Client: The target is fungal NADH dehydrogenase [ubiquinone] 1 beta subcomplex subunit 7: MSVPATQATESEMAKARLPIEYRDVCSKMLISLNKCRGETFYLPWKCENERHEYEKCQYDDFKRRAAAKKAQDEE

The starting minibinder is: NNPKKIKIKILIFGLIEQIEKLIELQQKLNEIEKKNKKGKKDDEEQEKIPFLIKLEIKEAIEVIAQIIQDIKEEVEEDD

Structure prediction before any mutation:
């Protein structure tokens, strides 16, 4: 069973009480981002590095899923 | 002053800043989608930028909800 490095373990997700809709391949990045946001009182100019990591992960996952969908549709 | 009152003021300031960010993001998205009407398809930059702005909008909405929840919890502790 291969779990991407960007995905949190089930234990980490449960400990963070991550809602099920956010338990995706980027969940490790989201947990870090949420922690940073809470520590900085949710100011929008804070946590830029964590936000970039999370958003990059989400775009990369979107591209992977889009490529897989295209291949499936062309069969 | 009262530490709880100070924390609530900071949370309200963060809420206002997030709402302003949300408005700016929506305006930026509208402008980019107008420009992308002509170009399109295999240009990764034309796909990537709107995707990231839409994601950032979703994040701002979620942060706003988290701030509101934190404010409610601070107010309820006064009981």
């Amino acid at each position: 069973m291969s779990v991407p490095a960007t995905q949190a373990t089930e234990s980490e997700m449960a400990k963070a009480r991550l809602p099920i809709e956010y338990r995706d391949v980027c969940s490790k990045m989201l947990i870090s981002l949420n922690k940073c946001r809470g520590e900085t009182f949710y100011l929008p100019w804070k946590c830029e590095n964590e936000r970039h990591e999370y958003e990059k992960c989400q775009y990369d996952d979107f591209k992977r899923r889009a490529a897989a969908k295209k291949a499936q549709d062309e069969e | 002053n009262n530490p709880k009152k100070i924390k609530i003021k900071i949370l309200i300031f963060g809420l206002i800043e997030q709402i302003e960010k949300l408005i700016e993001l929506q305006q930026k998205l509208n402008e980019i989608e107008k420009k992308n009407k002509k170009g399109k398809k295999d240009d990764e930059e034309q796909e990537k930028i709107p995707f990231l702005i839409k994601l950032e909008i979703k994040e701002a909405i979620e942060v706003i909800a988290q701030i509101i929840q934190d404010i409610k919890e601070e107010v309820e502790e006064d009981d």

Consultant: Every structure and binding outcome here is computed rather than measured.

Client: What happens when the binder takes Ile23 to Lys, Glu33 to Gln and Glu56 to Arg?

Consultant: Predicted binding is essentially unchanged, so the starting sequence remains the parent. Binder positions 23 and 33 make no lasting contact. Arg56 gives up a salt bridge to the target's Arg51 and now faces that like charge, but packs against the target's Glu55. The bridge may be dispensable.

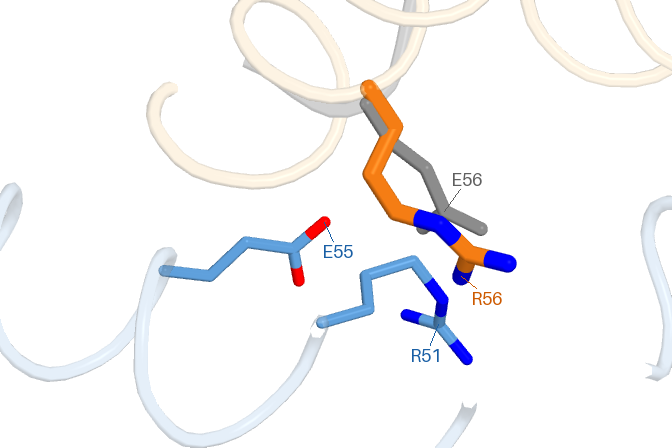
Binder Glu56 to Arg beside target Arg51 and Glu55, with the old side chain gray, the new one orange and target residues blue. These views use one predicted model apiece and draw its polar contacts as dashes; the text counts only contacts that most of the models share.

Client: And Glu17 to Leu, Gln18 to Asn and Asp78 to Pro?

Consultant: This design is predicted to bind more tightly and becomes the parent sequence. In the binder's first helix, Leu17 lies against the target's Pro44 and Trp45 as glutamate did, and a hydrocarbon plausibly suits those rings better than a charge. Asn18 keeps the hydrogen bond to the target's Tyr42 backbone but leaves Pro44. Pro78, in a binder loop, has no steady contact. No mutation can be credited alone.

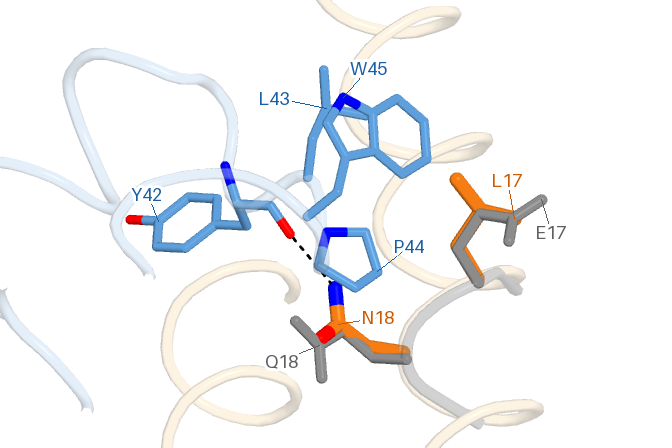
Binder Glu17 to Leu and Gln18 to Asn, with target Tyr42, Leu43, Pro44 and Trp45.

Client: What about Gly14 to Tyr, Val63 to Trp and Asp70 to Phe?

Consultant: Predicted affinity decreases sharply, and the parent stays. Tyr14 reaches the target's Phe41 and Leu43, Trp63 still meets its Arg37 and Tyr42, and Phe70 cannot hydrogen-bond to Tyr42 as aspartate did. Binder Ile10, Leu11 and Phe13 all lose their hold on this target loop, suggesting that the added bulk pushes the first helix away.

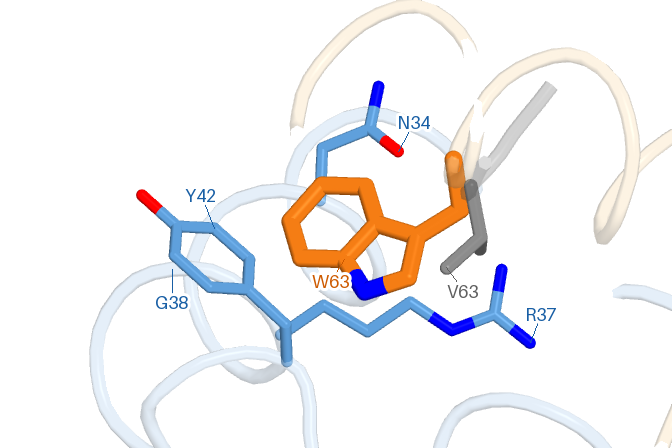
Binder Val63 to Trp, with target Asn34, Arg37, Gly38 and Tyr42.

Client: How do Leu11 to Phe, Phe51 to Ser and Val63 to Ile fare?

Consultant: They rank far worse and are dropped. The binder cannot be placed reliably, so the new contacts are unknown. In the parent sequence, Phe51 covers the target's Gln58, Tyr59 and Phe62, which a small polar serine could hardly do. However, binder Leu11 and Val63 both touch the target's Tyr42, so their replacement may matter too.

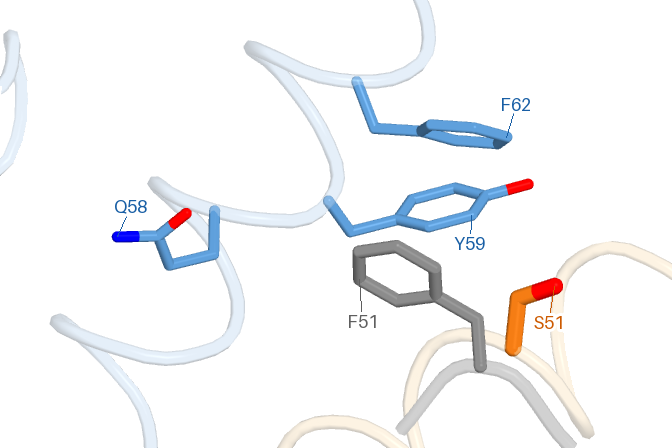
Binder Phe51 to Ser, overlaid on the parent's pose, with target Gln58, Tyr59 and Phe62.

Client: What do Glu44 to Arg, Leu55 to Met and Glu56 to Asp do?

Consultant: They are predicted to impair binding, so they are not kept. Binder position 44 loses a glancing contact with the target's Tyr59 and Lys63. Met55 adds the target's Tyr54 to leucine's partners, Glu55 and Gln58, while Asp56 retains the salt bridge to target Arg51. These contacts offer no clear explanation.

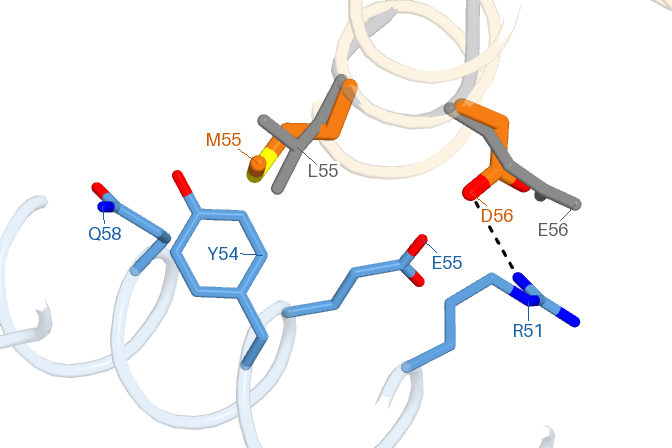
Binder Leu55 to Met and Glu56 to Asp, with target Arg51, Tyr54, Glu55 and Gln58.

Client: Suppose we take Lys21 to Tyr, Glu47 to Trp and Gln66 to Val?

Consultant: Predicted binding is greatly reduced, and the parent stands. Tyr21 trades an unfavorable approach to the target's Arg51 for packing on its Pro44, and Val66 still touches its Tyr42. But Trp47 loses both of glutamate's target partners, Phe62 and the salt-bridged Lys63, perhaps freeing that end of the second helix. The binder's Leu11 and Phe13 contacts and Asp70 hydrogen bond also disappear.

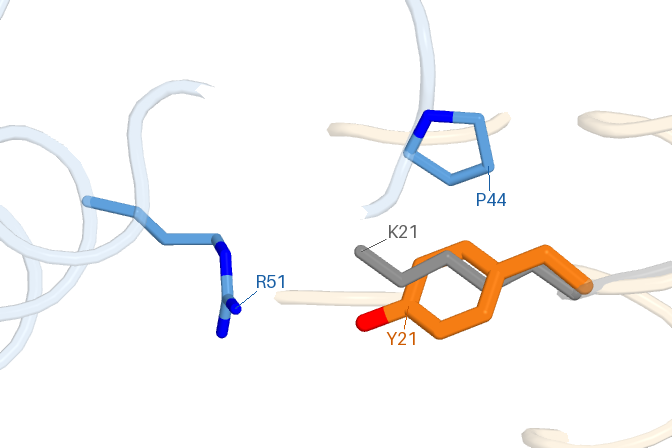
Binder Lys21 to Tyr, with target Pro44 and Arg51.

Client: And Lys28 to Gln, Ile53 to Leu and Glu62 to Tyr?

Consultant: Predicted affinity increases, making this the new parent sequence. Binder Glu62 engaged only the target's Tyr22, by packing and a hydrogen bond. Tyr62 spreads over the target's Pro19, Tyr22 and Leu30 and hydrogen-bonds to its Asn34, which binder Gln66 now bonds to as well. A ring with a polar tip suits a hydrophobic patch edged by an amide. Binder positions 28 and 53 stay off the target, so Tyr62 is the likeliest contributor, though it is not isolated.

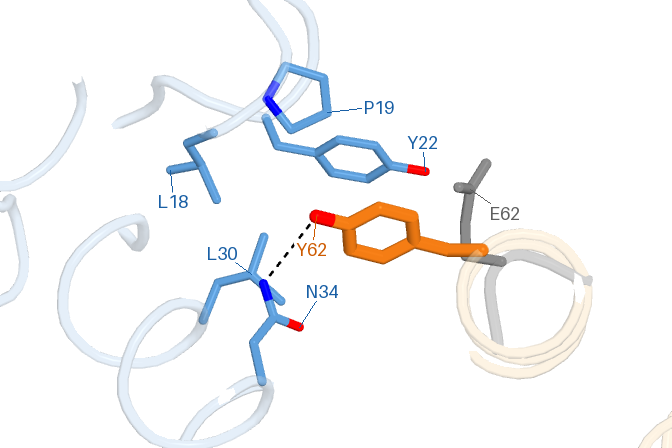
Binder Glu62 to Tyr, with target Leu18, Pro19, Tyr22, Leu30 and Asn34.

Client: What comes of Gly14 to Ser, Glu56 to Arg and Ile67 to Thr?

Consultant: The design ranks about the same and is not adopted. Ser14 hydrogen-bonds to the target backbone from Phe41 to Leu43, which glycine only grazed, and Thr67 keeps isoleucine's contact with target Tyr42. Arg56 switches its salt bridge from the target's Arg51 to its Glu55. With both charges nearby, either sign at this position seems to meet attraction and repulsion together.

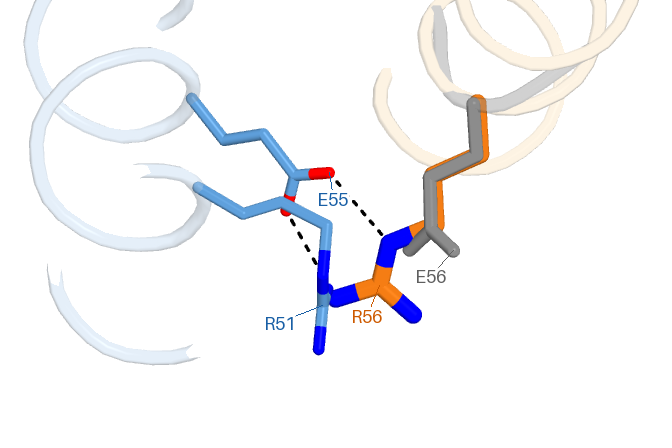
Binder Glu56 to Arg, with target Arg51 and Glu55.

Client: How about Leu17 to Trp, Lys21 to Trp and Tyr62 to Trp?

Consultant: This design is predicted to bind more weakly, so the parent is retained. Trp17 meets the same target residues as leucine, Pro44 and Trp45, and Trp21 also settles on Pro44. Trp62 touches the target's Tyr22 and Asn34 but misses Pro19 and Leu30, and neither it nor binder Gln66 hydrogen-bonds to Asn34. The larger ring may fit less well.

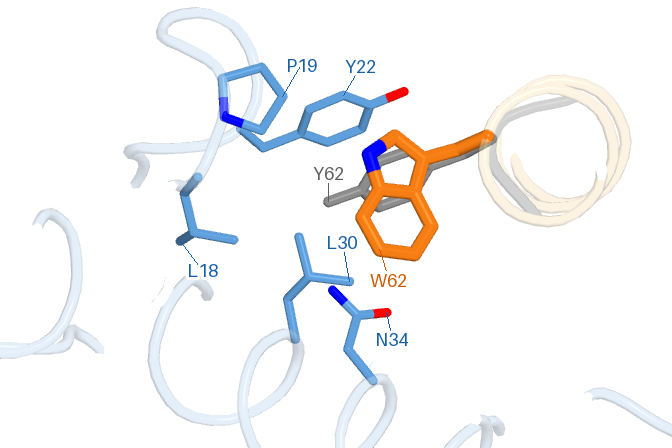
Binder Tyr62 to Trp, with target Leu18, Pro19, Tyr22, Leu30 and Asn34.

Client: What of Glu59 to Met, Tyr62 to Val and Val63 to Gln?

Consultant: Predicted affinity decreases steeply, and none is kept. Met59 still lies against the target's Tyr54 and Glu55 but cannot form the salt bridge to its Arg37, although Gln63 adds a hydrogen bond there. Val62 only brushes target Tyr22, probably being too short to cover the patch. Both hydrogen bonds to target Asn34 go, as does binder Glu56's salt bridge.

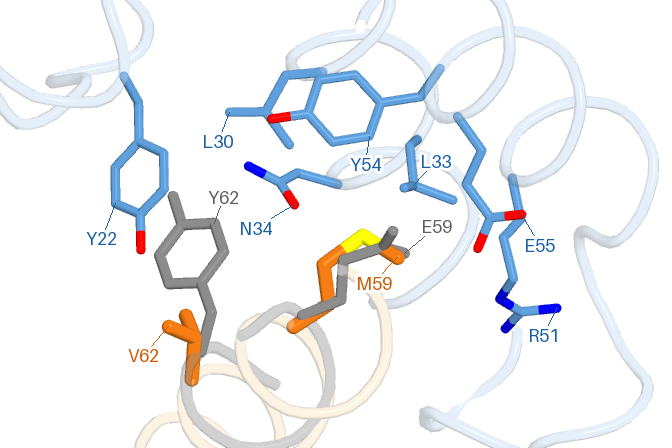
Binder Glu59 to Met and Tyr62 to Val, with target Tyr22, Leu30, Leu33, Asn34, Arg51, Tyr54 and Glu55.

Client: And Glu47 to Ala, Lys58 to Trp and Tyr62 to Trp?

Consultant: The design ranks much worse, leaving the parent in place. Ala47 loses the target's Phe62 and Lys63, and Trp58 scarcely reaches its Tyr22, where lysine packed. Trp62 again misses target Pro19 and Leu30, and the Asn34 hydrogen bonds vanish. Weakening two separate sites on the second helix may explain the size of the drop.

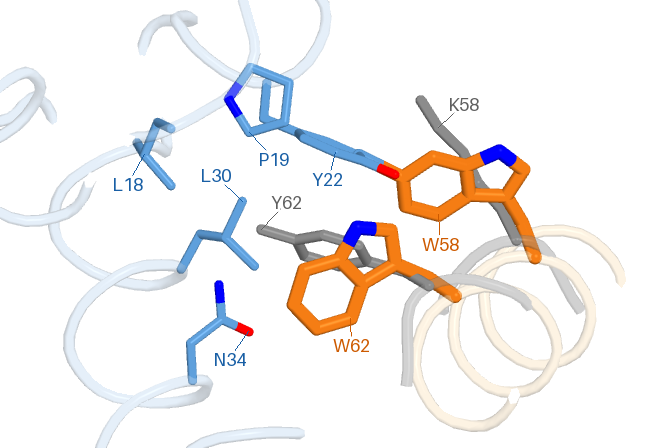
Binder Tyr62 to Trp and Lys58 to Trp, with target Leu18, Pro19, Tyr22, Leu30 and Asn34.

Client: What happens with Val63 to Ile, Ile67 to Met and Asp70 to Asn?

Consultant: Predicted binding is reduced, so the parent stays. All three still contact the target's Tyr42, though Asn70 keeps only the hydrogen bond and loses aspartate's packing. Binder Leu11 leaves Tyr42, and binder Gln66 loses its bond to target Asn34. Even conservative mutations may disturb the fit around this ring.

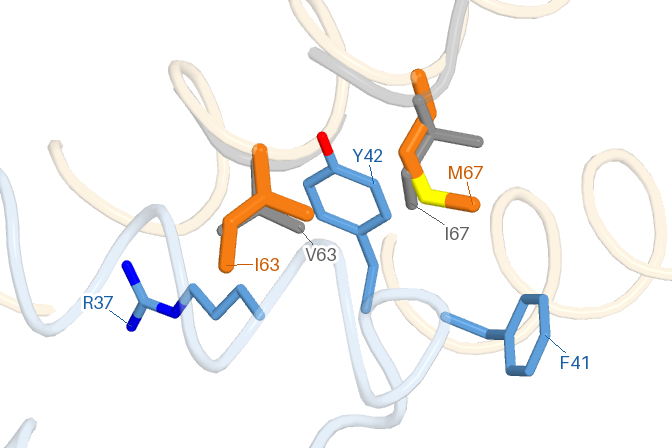
Binder Val63 to Ile and Ile67 to Met, with target Arg37, Phe41 and Tyr42.

Client: How do Lys58 to Arg, Tyr62 to Phe and Ile67 to Leu compare?

Consultant: They are predicted to impair binding severely and are discarded. Arg58 stays on the target's Tyr22 and gains a hydrogen bond to its Tyr54, and Leu67 stays on its Tyr42. Phe62 of the binder keeps target Pro19 and Tyr22 but loses Leu30, and has no hydroxyl to offer Asn34. Binder Gln66 loses that partner too. This suggests the hydroxyl matters, although the other mutations may contribute.

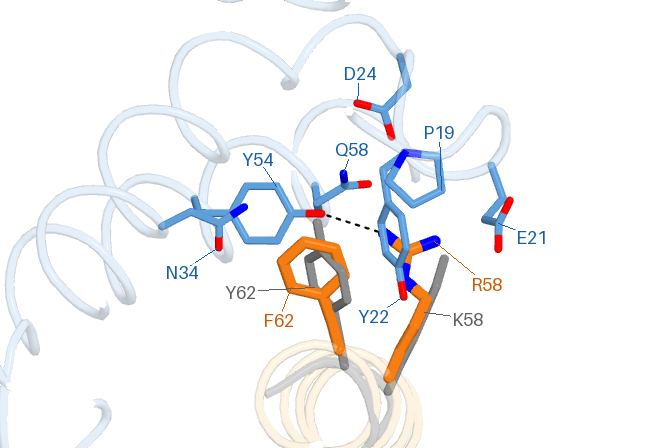
Binder Tyr62 to Phe and Lys58 to Arg, with target Pro19, Glu21, Tyr22, Asp24, Asn34, Tyr54 and Gln58.

Client: What about Leu17 to Ala, Lys48 to Ala and Leu52 to Tyr?

Consultant: Predicted binding holds roughly level, and the parent is unchanged. Ala17 keeps the target's Pro44 but not its Trp45, Ala48 still touches its Tyr59, and binder Glu47 slips off target Phe62. Tyr52 packs against target Glu55 and Tyr59, where leucine hardly made contact. That gain may offset the losses, or these positions may simply be tolerant.

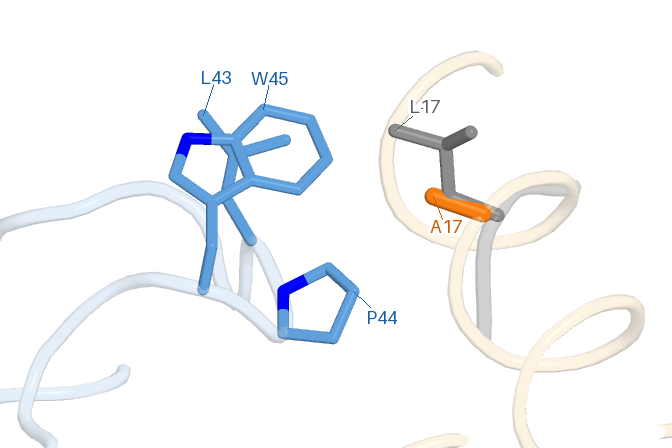
Binder Leu17 to Ala, with target Leu43, Pro44 and Trp45.

Client: And Lys7 to Gln, Ile10 to Phe and Leu55 to Phe?

Consultant: The design is predicted to bind more weakly and is set aside. Gln7 and Phe10 both remain on the target's Phe41. Phe55 reaches its Tyr54, as methionine did, but binder Glu47 loses the salt bridge to target Lys63. The bulkier ring may shift the second helix.

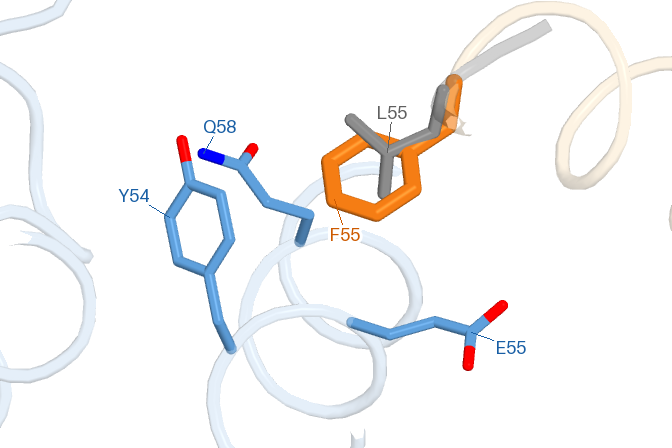
Binder Leu55 to Phe, with target Tyr54, Glu55 and Gln58.

Client: What results from Glu56 to Gln, Lys58 to Arg and Glu59 to Ala?

Consultant: Predicted affinity stays about the same, so the parent is kept. The salt bridges to the target's Arg51 and Arg37 both go, and Arg58 only skims its Tyr22. However, two binder acids no longer crowd the target's Glu55, and Gln56 hydrogen-bonds to it. Relieved repulsion may balance the lost bridges.

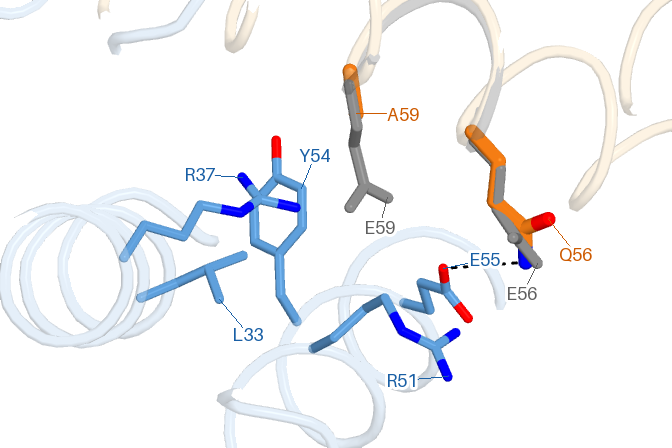
Binder Glu59 to Ala and Glu56 to Gln, with target Leu33, Arg37, Arg51, Tyr54 and Glu55.

Client: Which design is best overall?

Consultant: The one carrying Glu17 to Leu, Gln18 to Asn, Lys28 to Gln, Ile53 to Leu, Glu62 to Tyr and Asp78 to Pro. It ranks far better than the start, with a confidently predicted interface: NNPKKIKIKILIFGLILNIEKLIELQQQLNEIEKKNKKGKKDDEEQEKIPFLLKLEIKEAIYVIAQIIQDIKEEVEEPD

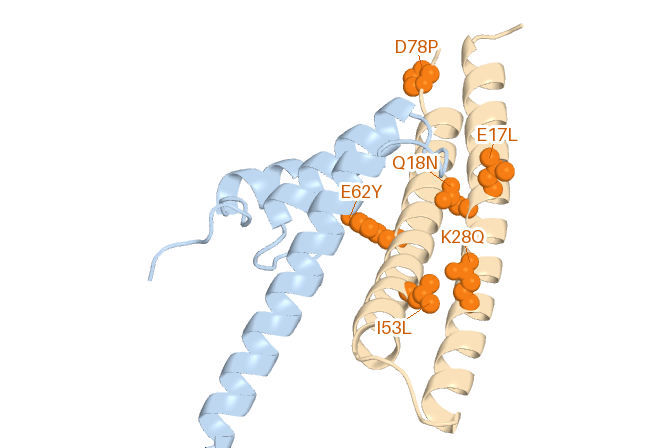
The final complex, with the target pale blue, the binder pale orange and side chains that differ from the start as orange spheres.

Client: So what does this target want from a binder?

Consultant: The predictions favor coverage of three areas, though no mutation appears alone. The clearest preference is tyrosine at binder position 62, covering the target's Pro19, Tyr22 and Leu30 and joining binder Gln66 in hydrogen-bonding to Asn34. Designs with Phe, Trp or Val there all rank worse.

At the target's Phe41 to Trp45 loop, they favor hydrophobic binder residues Ile10, Leu11, Phe13 and Leu17, with Asn18 bonding to the backbone. Binder Val63, Ile67 and Asp70 surround target Tyr42, and every design replacing Val63 ranks worse.

Along the target helix from Glu55 to Lys63, they favor aromatic Phe51 and compact Leu55 on the binder, with Glu47 paired to Lys63. The salt bridges from binder positions 56 and 59 appear negotiable. The predictions argue against piling aromatic bulk onto binder positions 14, 17 and 21, and against gaining a new contact at the expense of the Asn34 hydrogen bonds or the fit around Tyr42.